# Fitting a nanobody to the surface of RsfS

How can a binder cover oily side chains while accommodating the charged groups beside them? Burying hydrocarbon is favorable, but taking water away from an unpartnered charge is costly. This site on ribosomal silencing factor RsfS, from an unclassified Geomicrobium, presents both kinds of chemistry.

Target sequence: MNDQPLVKLAVQAADSKNAQNIKVLHMNGISVVADYFMITHGSSVKQVHAIASEVKEQAEKNGYETKRMEGYREGRWVLIDLGDVVAHVFHEDDRLYYNLEKLWGEADQIEVGRMLA

Starting nanobody: QVQLQESGGGLVQAGGSLRLSCAAAGRTFSTYSTGWFRQAPGKEREFVGTMSFVLGVTYYADSVKGRFIISRDNAKNTVYLQMNSLKPEDTAVYYCAASNRYFPNDDEYDYWGQGTQVTVSS

In silico complex, binder last:
Amino acid sequence: MNDQPLVKLAVQAADSKNAQNIKVLHMNGISVVADYFMITHGSSVKQVHAIASEVKEQAEKNGYETKRMEGYREGRWVLIDLGDVVAHVFHEDDRLYYNLEKLWGEADQIEVGRMLA
Amino acid sequence: QVQLQESGGGLVQAGGSLRLSCAAAGRTFSTYSTGWFRQAPGKEREFVGTMSFVLGVTYYADSVKGRFIISRDNAKNTVYLQMNSLKPEDTAVYYCAASNRYFPNDDEYDYWGQGTQVTVSS
Repeated sequence: MNDQPLVKLAVQAADSKNAQNIKVLHMNGISVVADYFMITHGSSVKQVHAIASEVKEQAEKNGYETKRMEGYREGRWVLIDLGDVVAHVFHEDDRLYYNLEKLWGEADQIEVGRMLA
Repeated sequence: QVQLQESGGGLVQAGGSLRLSCAAAGRTFSTYSTGWFRQAPGKEREFVGTMSFVLGVTYYADSVKGRFIISRDNAKNTVYLQMNSLKPEDTAVYYCAASNRYFPNDDEYDYWGQGTQVTVSS
């Protein structure tokens, strides 16, 4: 069962800022930094900022340290390393361009709907 | 400090292949990604591709996608650029660069090699 508190927290934080197409990948050792990636997008730089900030803030309020945050200023691809979870918040145009979930096609995709209930 | 040195450049016929090497000298190779760039005479330096070791991602410019492959040999602390199906427009000085970012933009590479010339003749 994929009842990871940090994953659920990140998904719920992103959803609270109307993040679109939230996907969670179980990396199975593909990434050396995290067990899970959350991938989502916003429709504007402003929304990408809001999503990324909320994910970071909610994680920190719940005792998780932000180990690294990259790309926030540009708002095209914000990467937030929360330890066991790395959140990837894209501008929607960049998500189509990079298509990172296809690049990690070996990773198991986790059902997000159960985390939003 | 990381010092990078490219090698493997040279003259090759169109349609041919060439493998460039990017060797890191110095202490711990504590960077998270290695990128390849190229600069043709009279043109701005352009991105070729990058490998993020920590994210498990390789990403390429459209002009080289499907023809160029980045790989890494951790034991030798070396990153390679395998260039296949070379075209005259691939002629350039090729540079490797390393970053402490997980997925750096073009201006976020901290260490640069000296460059190696690749010339593709028709």

Every structure and effect on binding described here is computed rather than measured. Numbering is sequential along each chain, without an antibody scheme. Each round makes substitutions in the current lead, the best nanobody so far.

## CDR1 and CDR3 at the target's strands

Round 1. What follows from Y32K/R101L/Y102R? Binder Y32 rests on target R68, and binder R101 on target E70. Binder Y102 contacts target V33, R68, L79 and D81, hydrogen-bonding to D81 and, through backbone, to E70.

Prediction: The variant scores far below the start and has no reliable pose. Arginine may suit the partly oily surroundings of position 102 poorly.

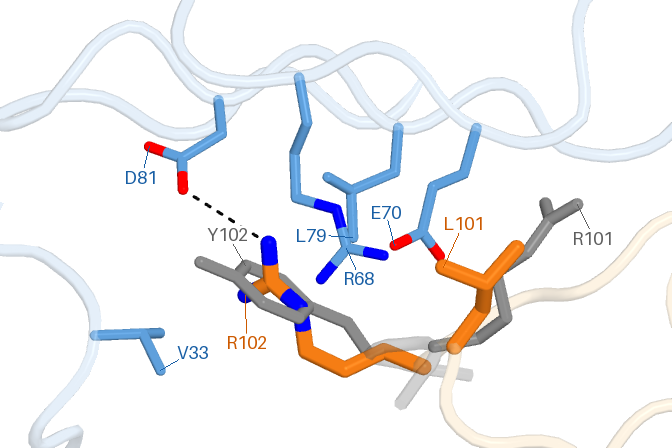
Y102R and R101L near target R68, E70 and D81, with old side chains gray, new ones orange and target residues blue. In every panel, a dashed line is a polar contact in that particular model; the discussion ignores those that don't recur across predictions.

## CDR2 and the surface around target W104

Round 2. How does Y32W/V54Q/L55F fare? Binder Y32 touches target R68. Binder V54 meets target V32 and V33, with backbone hydrogen bonds to S31 and V32. Binder L55 lies against target F37 and L79, with a backbone bond to W104.

Prediction: It comes out far behind, with no dependable placement. All three side chains grow, so crowding is plausible.

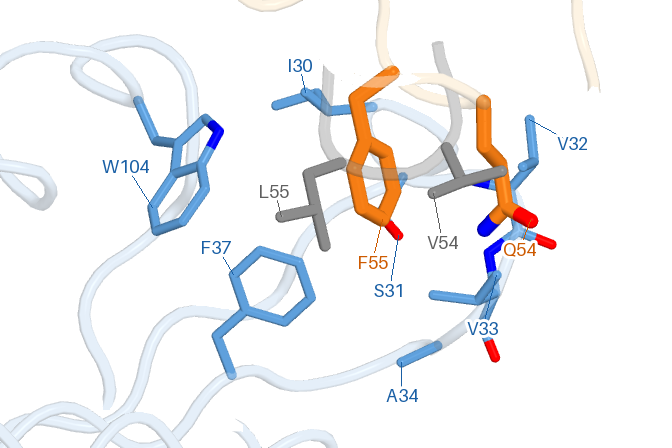
L55F and V54Q overlaid on the earlier pose, near target V32, V33 and F37.

Round 3. What about L55F/V57T/F103L? Binder L55 contacts target F37 and L79, while binder V57 and F103 touch target W104 and W77, respectively.

Prediction: The predicted effect is negative. The pose is uncertain, so contacts cannot identify the cause.

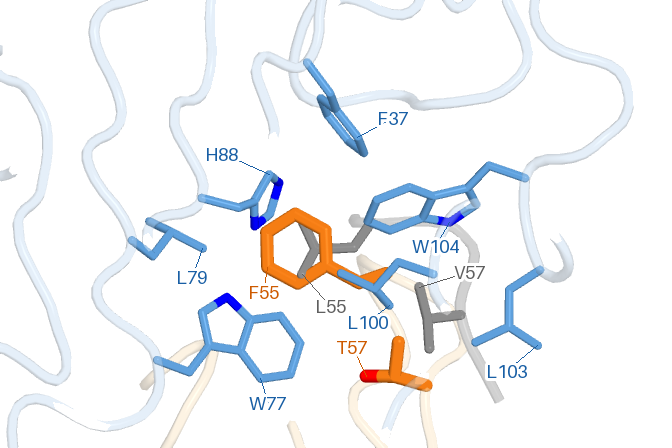
L55F and V57T near target F37, L79 and W104.

Round 4. What does G56W/V57M do? Binder G56 grazes target I30 and W104, and binder V57 leans on that same tryptophan.

Prediction: It underperforms badly in silico and finds no convincing pose. The loop may need glycine's small size or flexibility.

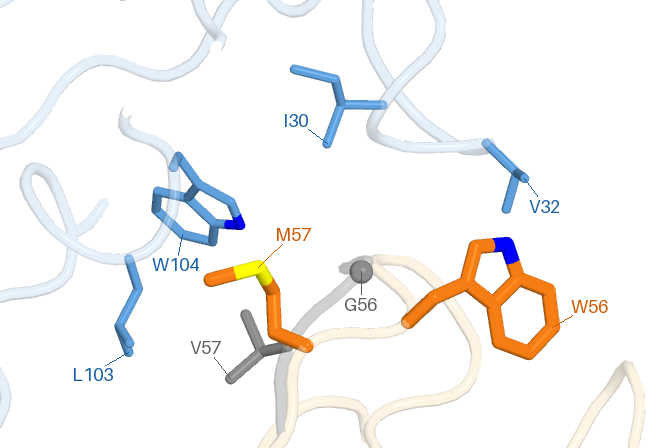
V57M and G56W overlaid on the earlier pose, near target I30 and W104.

Round 5. Where does V57L/Y59I land? Binder V57 sits against target W104, and binder Y59 against target Y98.

Prediction: It comes out ahead and becomes the current lead. Binder L57 reaches target L100, L103 and W104, whereas I59 only brushes the two leucines. Leucine's longer reach probably helps, although the substitutions arrive together.

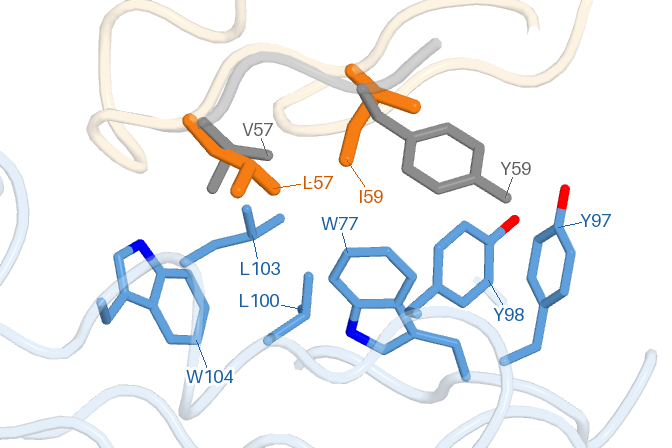
V57L and Y59I near target Y98, L100, L103 and W104.

## The CDR3 aromatics and neighboring loops

Round 6. What happens with N100R/Y102W/D107R? Binder N100 has a backbone hydrogen bond to target R68. Binder Y102 sits among target V33, R68, E70, L79 and D81, while binder D107 has no steady partner.

Prediction: The design falls far behind the current lead. Without a trustworthy pose, added bulk and added charge both remain suspects.

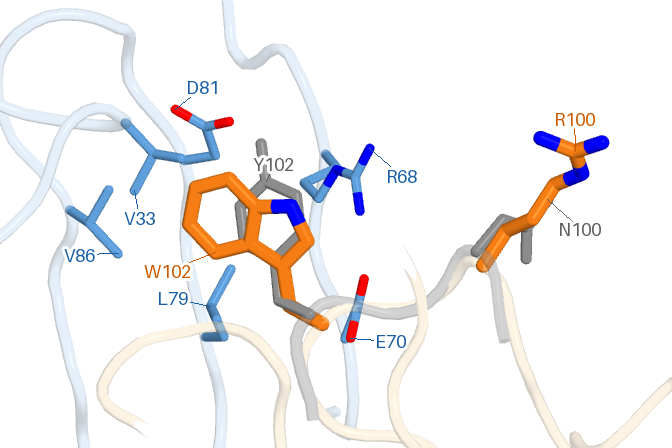
Y102W and N100R near target R68, L79 and D81.

Round 7. How does the interface respond to V54I/L57I/F103S? Binder V54 touches target V32 and V33, and binder L57 covers target L100, L103 and W104. Binder F103 rests on target W77, with a backbone bond to E70.

Prediction: The predicted effect is strongly negative, and placement is unresolved. Serine cannot replace a ring's hydrophobic surface, which may contribute.

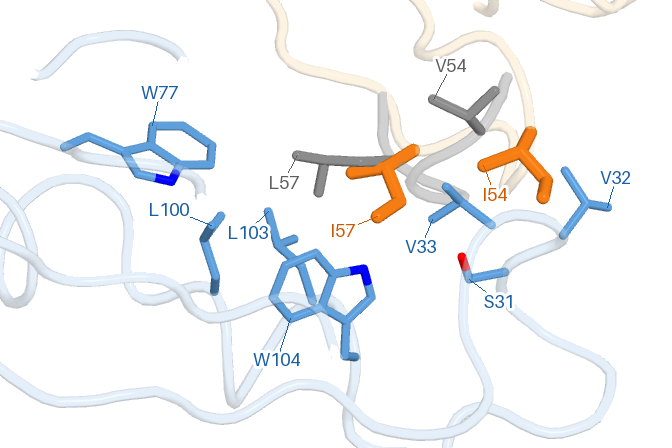
V54I and L57I overlaid on the earlier pose, near target V33, L100 and W104.

Round 8. What does N100R/Y102W do by itself? Again, binder N100 bonds through backbone to target R68, and binder Y102 hydrogen-bonds to target D81.

Prediction: It scores far below the current lead, without a settled pose. The loss in round 6 therefore does not require D107R.

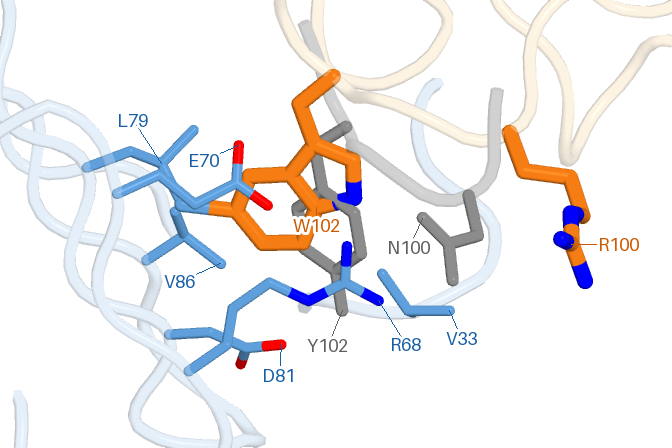
Y102W and N100R near target V33, R68 and D81.

Round 9. How does Y32K/R101L/Y102R behave in the current lead? Binder Y32 and R101 still touch target R68 and E70, respectively, and binder Y102 still bonds to target D81.

Prediction: It again comes out far behind, with no reliable pose. The altered CDR2 evidently does not compensate.

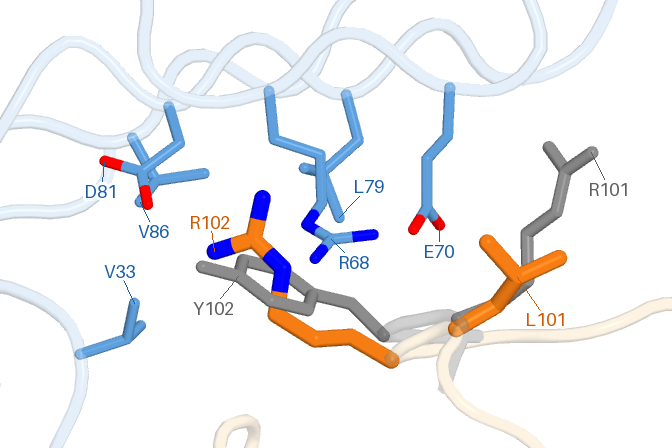
Y102R and R101L overlaid on the earlier pose, near target R68, E70 and D81.

## The CDR2 leucines and CDR3 beside target E70

Round 10. What comes of L55V/L57M/I59Y? Binder L55 meets target F37 and L79. Binder L57 covers target L100, L103 and W104, and binder I59 skims the first two.

Prediction: It underperforms heavily in silico, and its position is uncertain. Tyrosine at 59 allows a defined pose in the starting design, so suspicion falls more on the lost leucines.

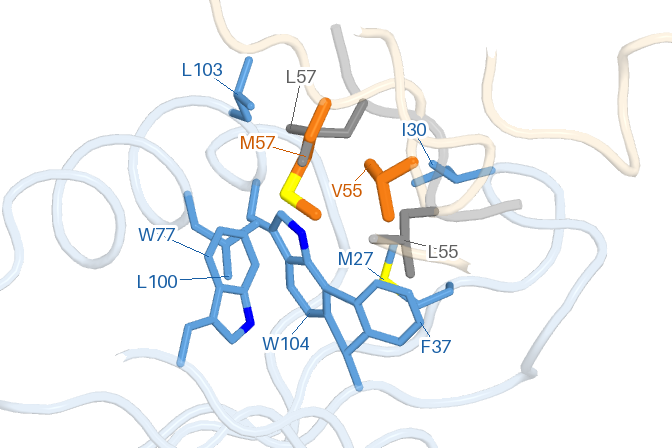
L55V and L57M near target F37, L100 and W104.

Round 11. And L57V/R101D? Binder L57 spans target L100, L103 and W104, while binder R101 lies against target E70.

Prediction: This pair scores below the current lead. Binder V57 keeps target L103 and W104 but loses L100, and binder D101 puts a negative charge beside target E70. Reduced packing and repulsion could both contribute.

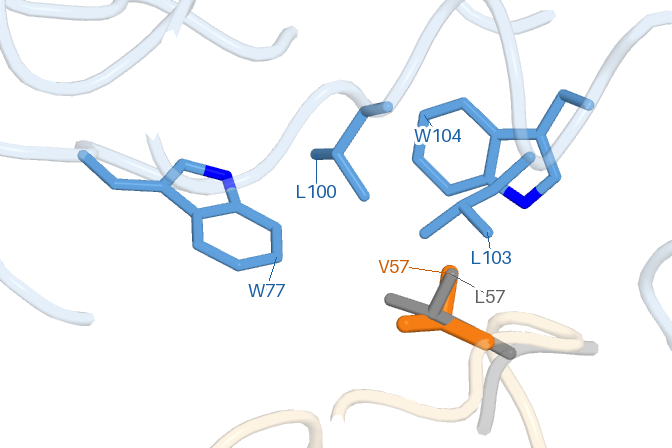
L57V near target L100, L103 and W104.

Round 12. What should we expect from R101N/Y102V/F103Y? Binder R101 touches target E70, binder Y102 lies by target V33, L79 and D81, and binder F103 meets target W77.

Prediction: The variant comes out far behind and lacks a credible pose. Valine may be too small to stand in for a ring at 102.

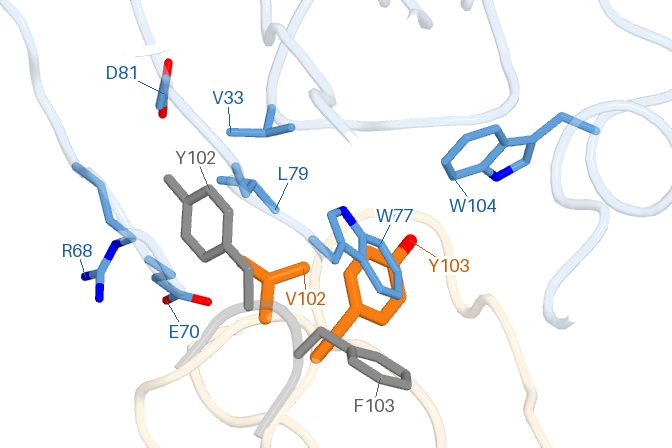
Y102V and F103Y overlaid on the earlier pose, near target W77, L79 and D81.

Round 13. How does F53S/V54A/F103M compare? Binder F53 grazes target V32, binder V54 contacts target V32 and V33, and binder F103 leans on target W77.

Prediction: It scores far lower, with no clear placement. Each substitution trims hydrophobic surface, a possible cause.

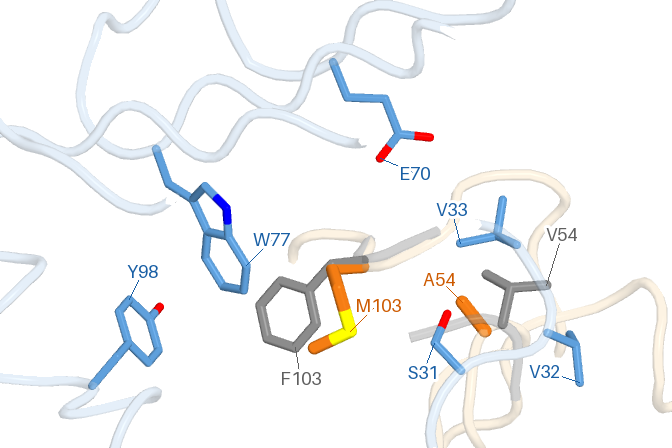
F103M and V54A overlaid on the earlier pose, near target V32, V33 and W77.

## CDR3 and the rim of the site

Round 14. What results from T34M/Y102W/N105R? Binder T34 and N105 have no steady target contacts. Binder Y102 lies against target V33, R68, E70 and L79 and hydrogen-bonds to D81.

Prediction: The predicted effect is positive, and all three substitutions enter the current lead. Binder W102 loses the hydrogen bond to target D81 but reaches V86. Binder R105 forms a salt bridge with target E74 and a hydrogen bond to the backbone of W77, while binder M34 has no steady partner.

The pose also shifts. Binder L55 and L57 gain target W77, and binder I59 gains target Y98. Binder V54 loses target S31 and V32, and binder L55 loses target F37. No single substitution earns the credit, but tryptophan can evidently fit at 102, casting suspicion on N100R in rounds 6 and 8.

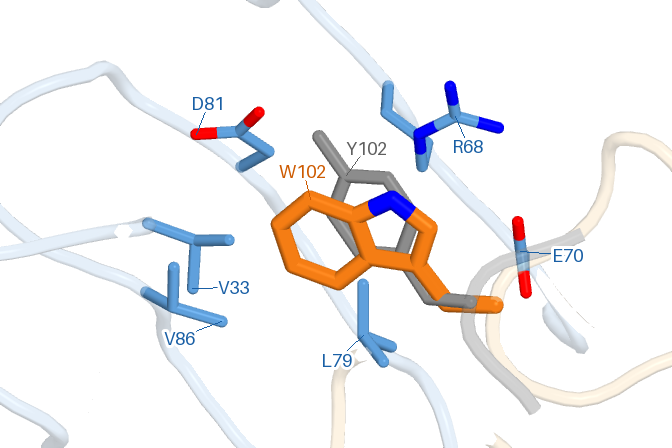
Y102W near target V33, L79, D81 and V86.

Round 15. What does F29S/T31I/D107R change? Binder F29 and T31 make no lasting target contact, while binder D107 now forms a salt bridge with target R73.

Prediction: It outperforms the current lead in silico and replaces it. None of the new side chains steadily touches the target, and the salt bridges to target R73 and E74 both disappear. The contacts do not explain this gain.

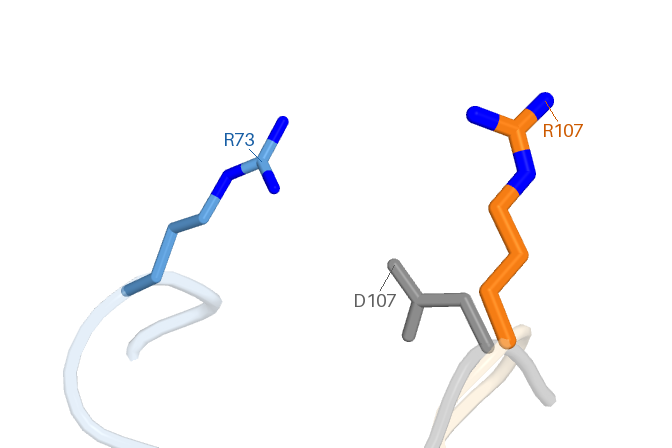
D107R near target R73.

## CDR2 and CDR3 around target W77

Round 16. Where does L57V/N100R/F103Y fall? Binder L57 now touches target W77, L100 and L103. Binder N100 bonds through backbone to target R68, and binder F103 contacts target W77 and Y98.

Prediction: It comes out far behind. Binder R100 keeps the backbone bond, and Y103 adds a hydrogen bond to target Y98. However, binder V57 trades target W77 and L100 for W104, against which binder L55 stops packing. An extra hydrogen bond may not repay disrupted packing, and N100R remains suspect.

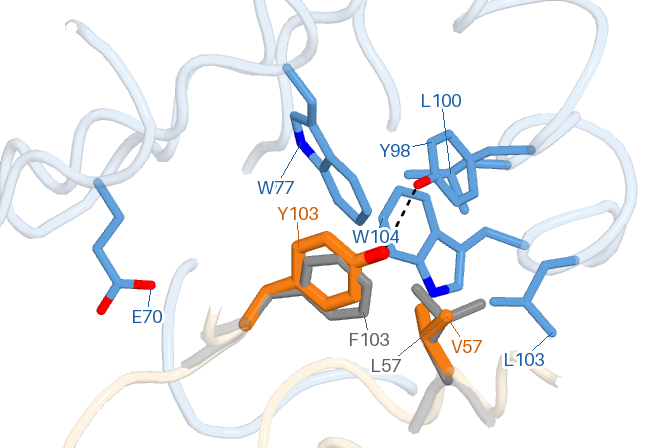
F103Y and L57V near target W77, Y98 and L100.

Round 17. What about L55Y/L57I/W102R? Binder L55 contacts target W77, L79 and W104, and binder L57 meets target W77, L100 and L103. Binder W102 sits among target V33, R68, L79, D81 and V86.

Prediction: The predicted effect is sharply negative, leaving no dependable pose. As before, arginine at 102 may fit poorly beside hydrophobic residues and target R68.

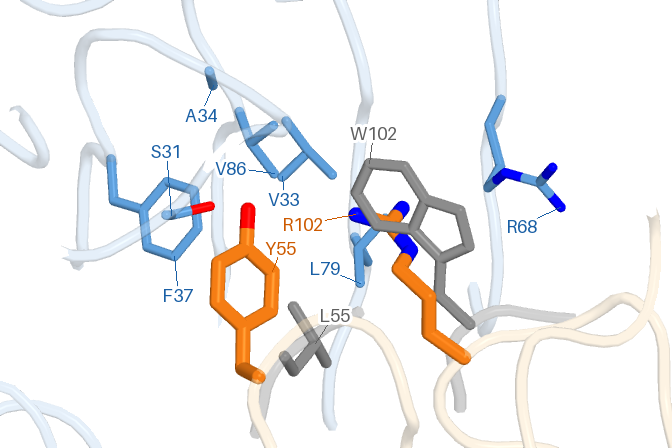
W102R and L55Y overlaid on the earlier pose, near target V33, R68 and L79.

Round 18. How does L57F/R101H/F103L fare? Binder L57 touches target W77, L100 and L103, binder R101 meets target E70, and binder F103 rests on target W77 and Y98.

Prediction: It scores far below the current lead. Binder F57 adds target W104, but H101 scarcely reaches target E70, and binder L103 exchanges target Y98 for E70 and L79. Binder L55 moves from target W77 and W104 toward F37 and H88. Binder Y32 loses target R68, although V54 regains its bond to target S31. The new shapes may unsettle the neighboring packing.

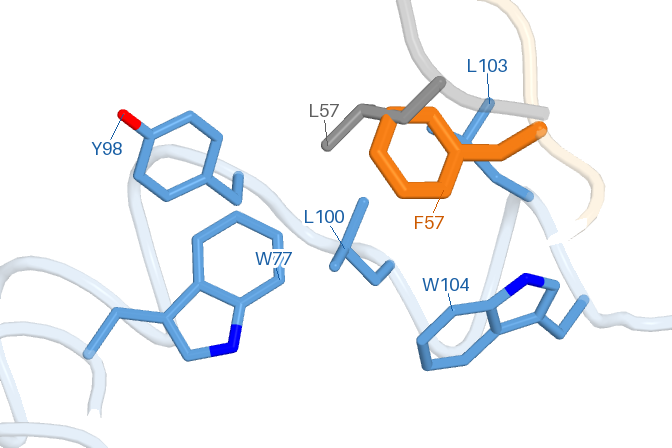
L57F near target W77, L100, L103 and W104.

## The interface as a whole

The best design comes from round 15 and carries F29S/T31I/T34M/V57L/Y59I/Y102W/N105R/D107R. It comes out far ahead of the start in the prediction, with a confidently modelled interface.

Final nanobody: QVQLQESGGGLVQAGGSLRLSCAAAGRTSSIYSMGWFRQAPGKEREFVGTMSFVLGLTIYADSVKGRFIISRDNAKNTVYLQMNSLKPEDTAVYYCAASNRWFPRDREYDYWGQGTQVTVSS

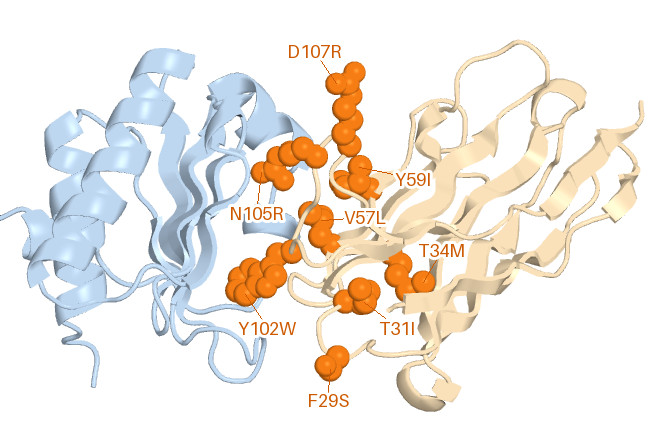
The final complex, with target pale blue, binder pale orange and side chains that differ from the start as orange spheres.

What does this target want? In CDR2, the predictions favor aliphatic side chains: V54 against target V33, I59 against target Y98, and leucines at 55 and 57 around target W77.

In CDR3, they favor aromatics at 102 and 103, with tryptophan reaching target V86 and phenylalanine covering target W77 and Y98. Backbone hydrogen bonds secure this loop to target R68 and E70. Around that core, binder Y32, R101 and R105 meet target R68, E70 and E74, respectively.

The predictions disfavor designs with arginine at binder position 100 or 102, an acid at 101, or replacements for L55 or F103. Because these substitutions come in groups, each warning is an inference.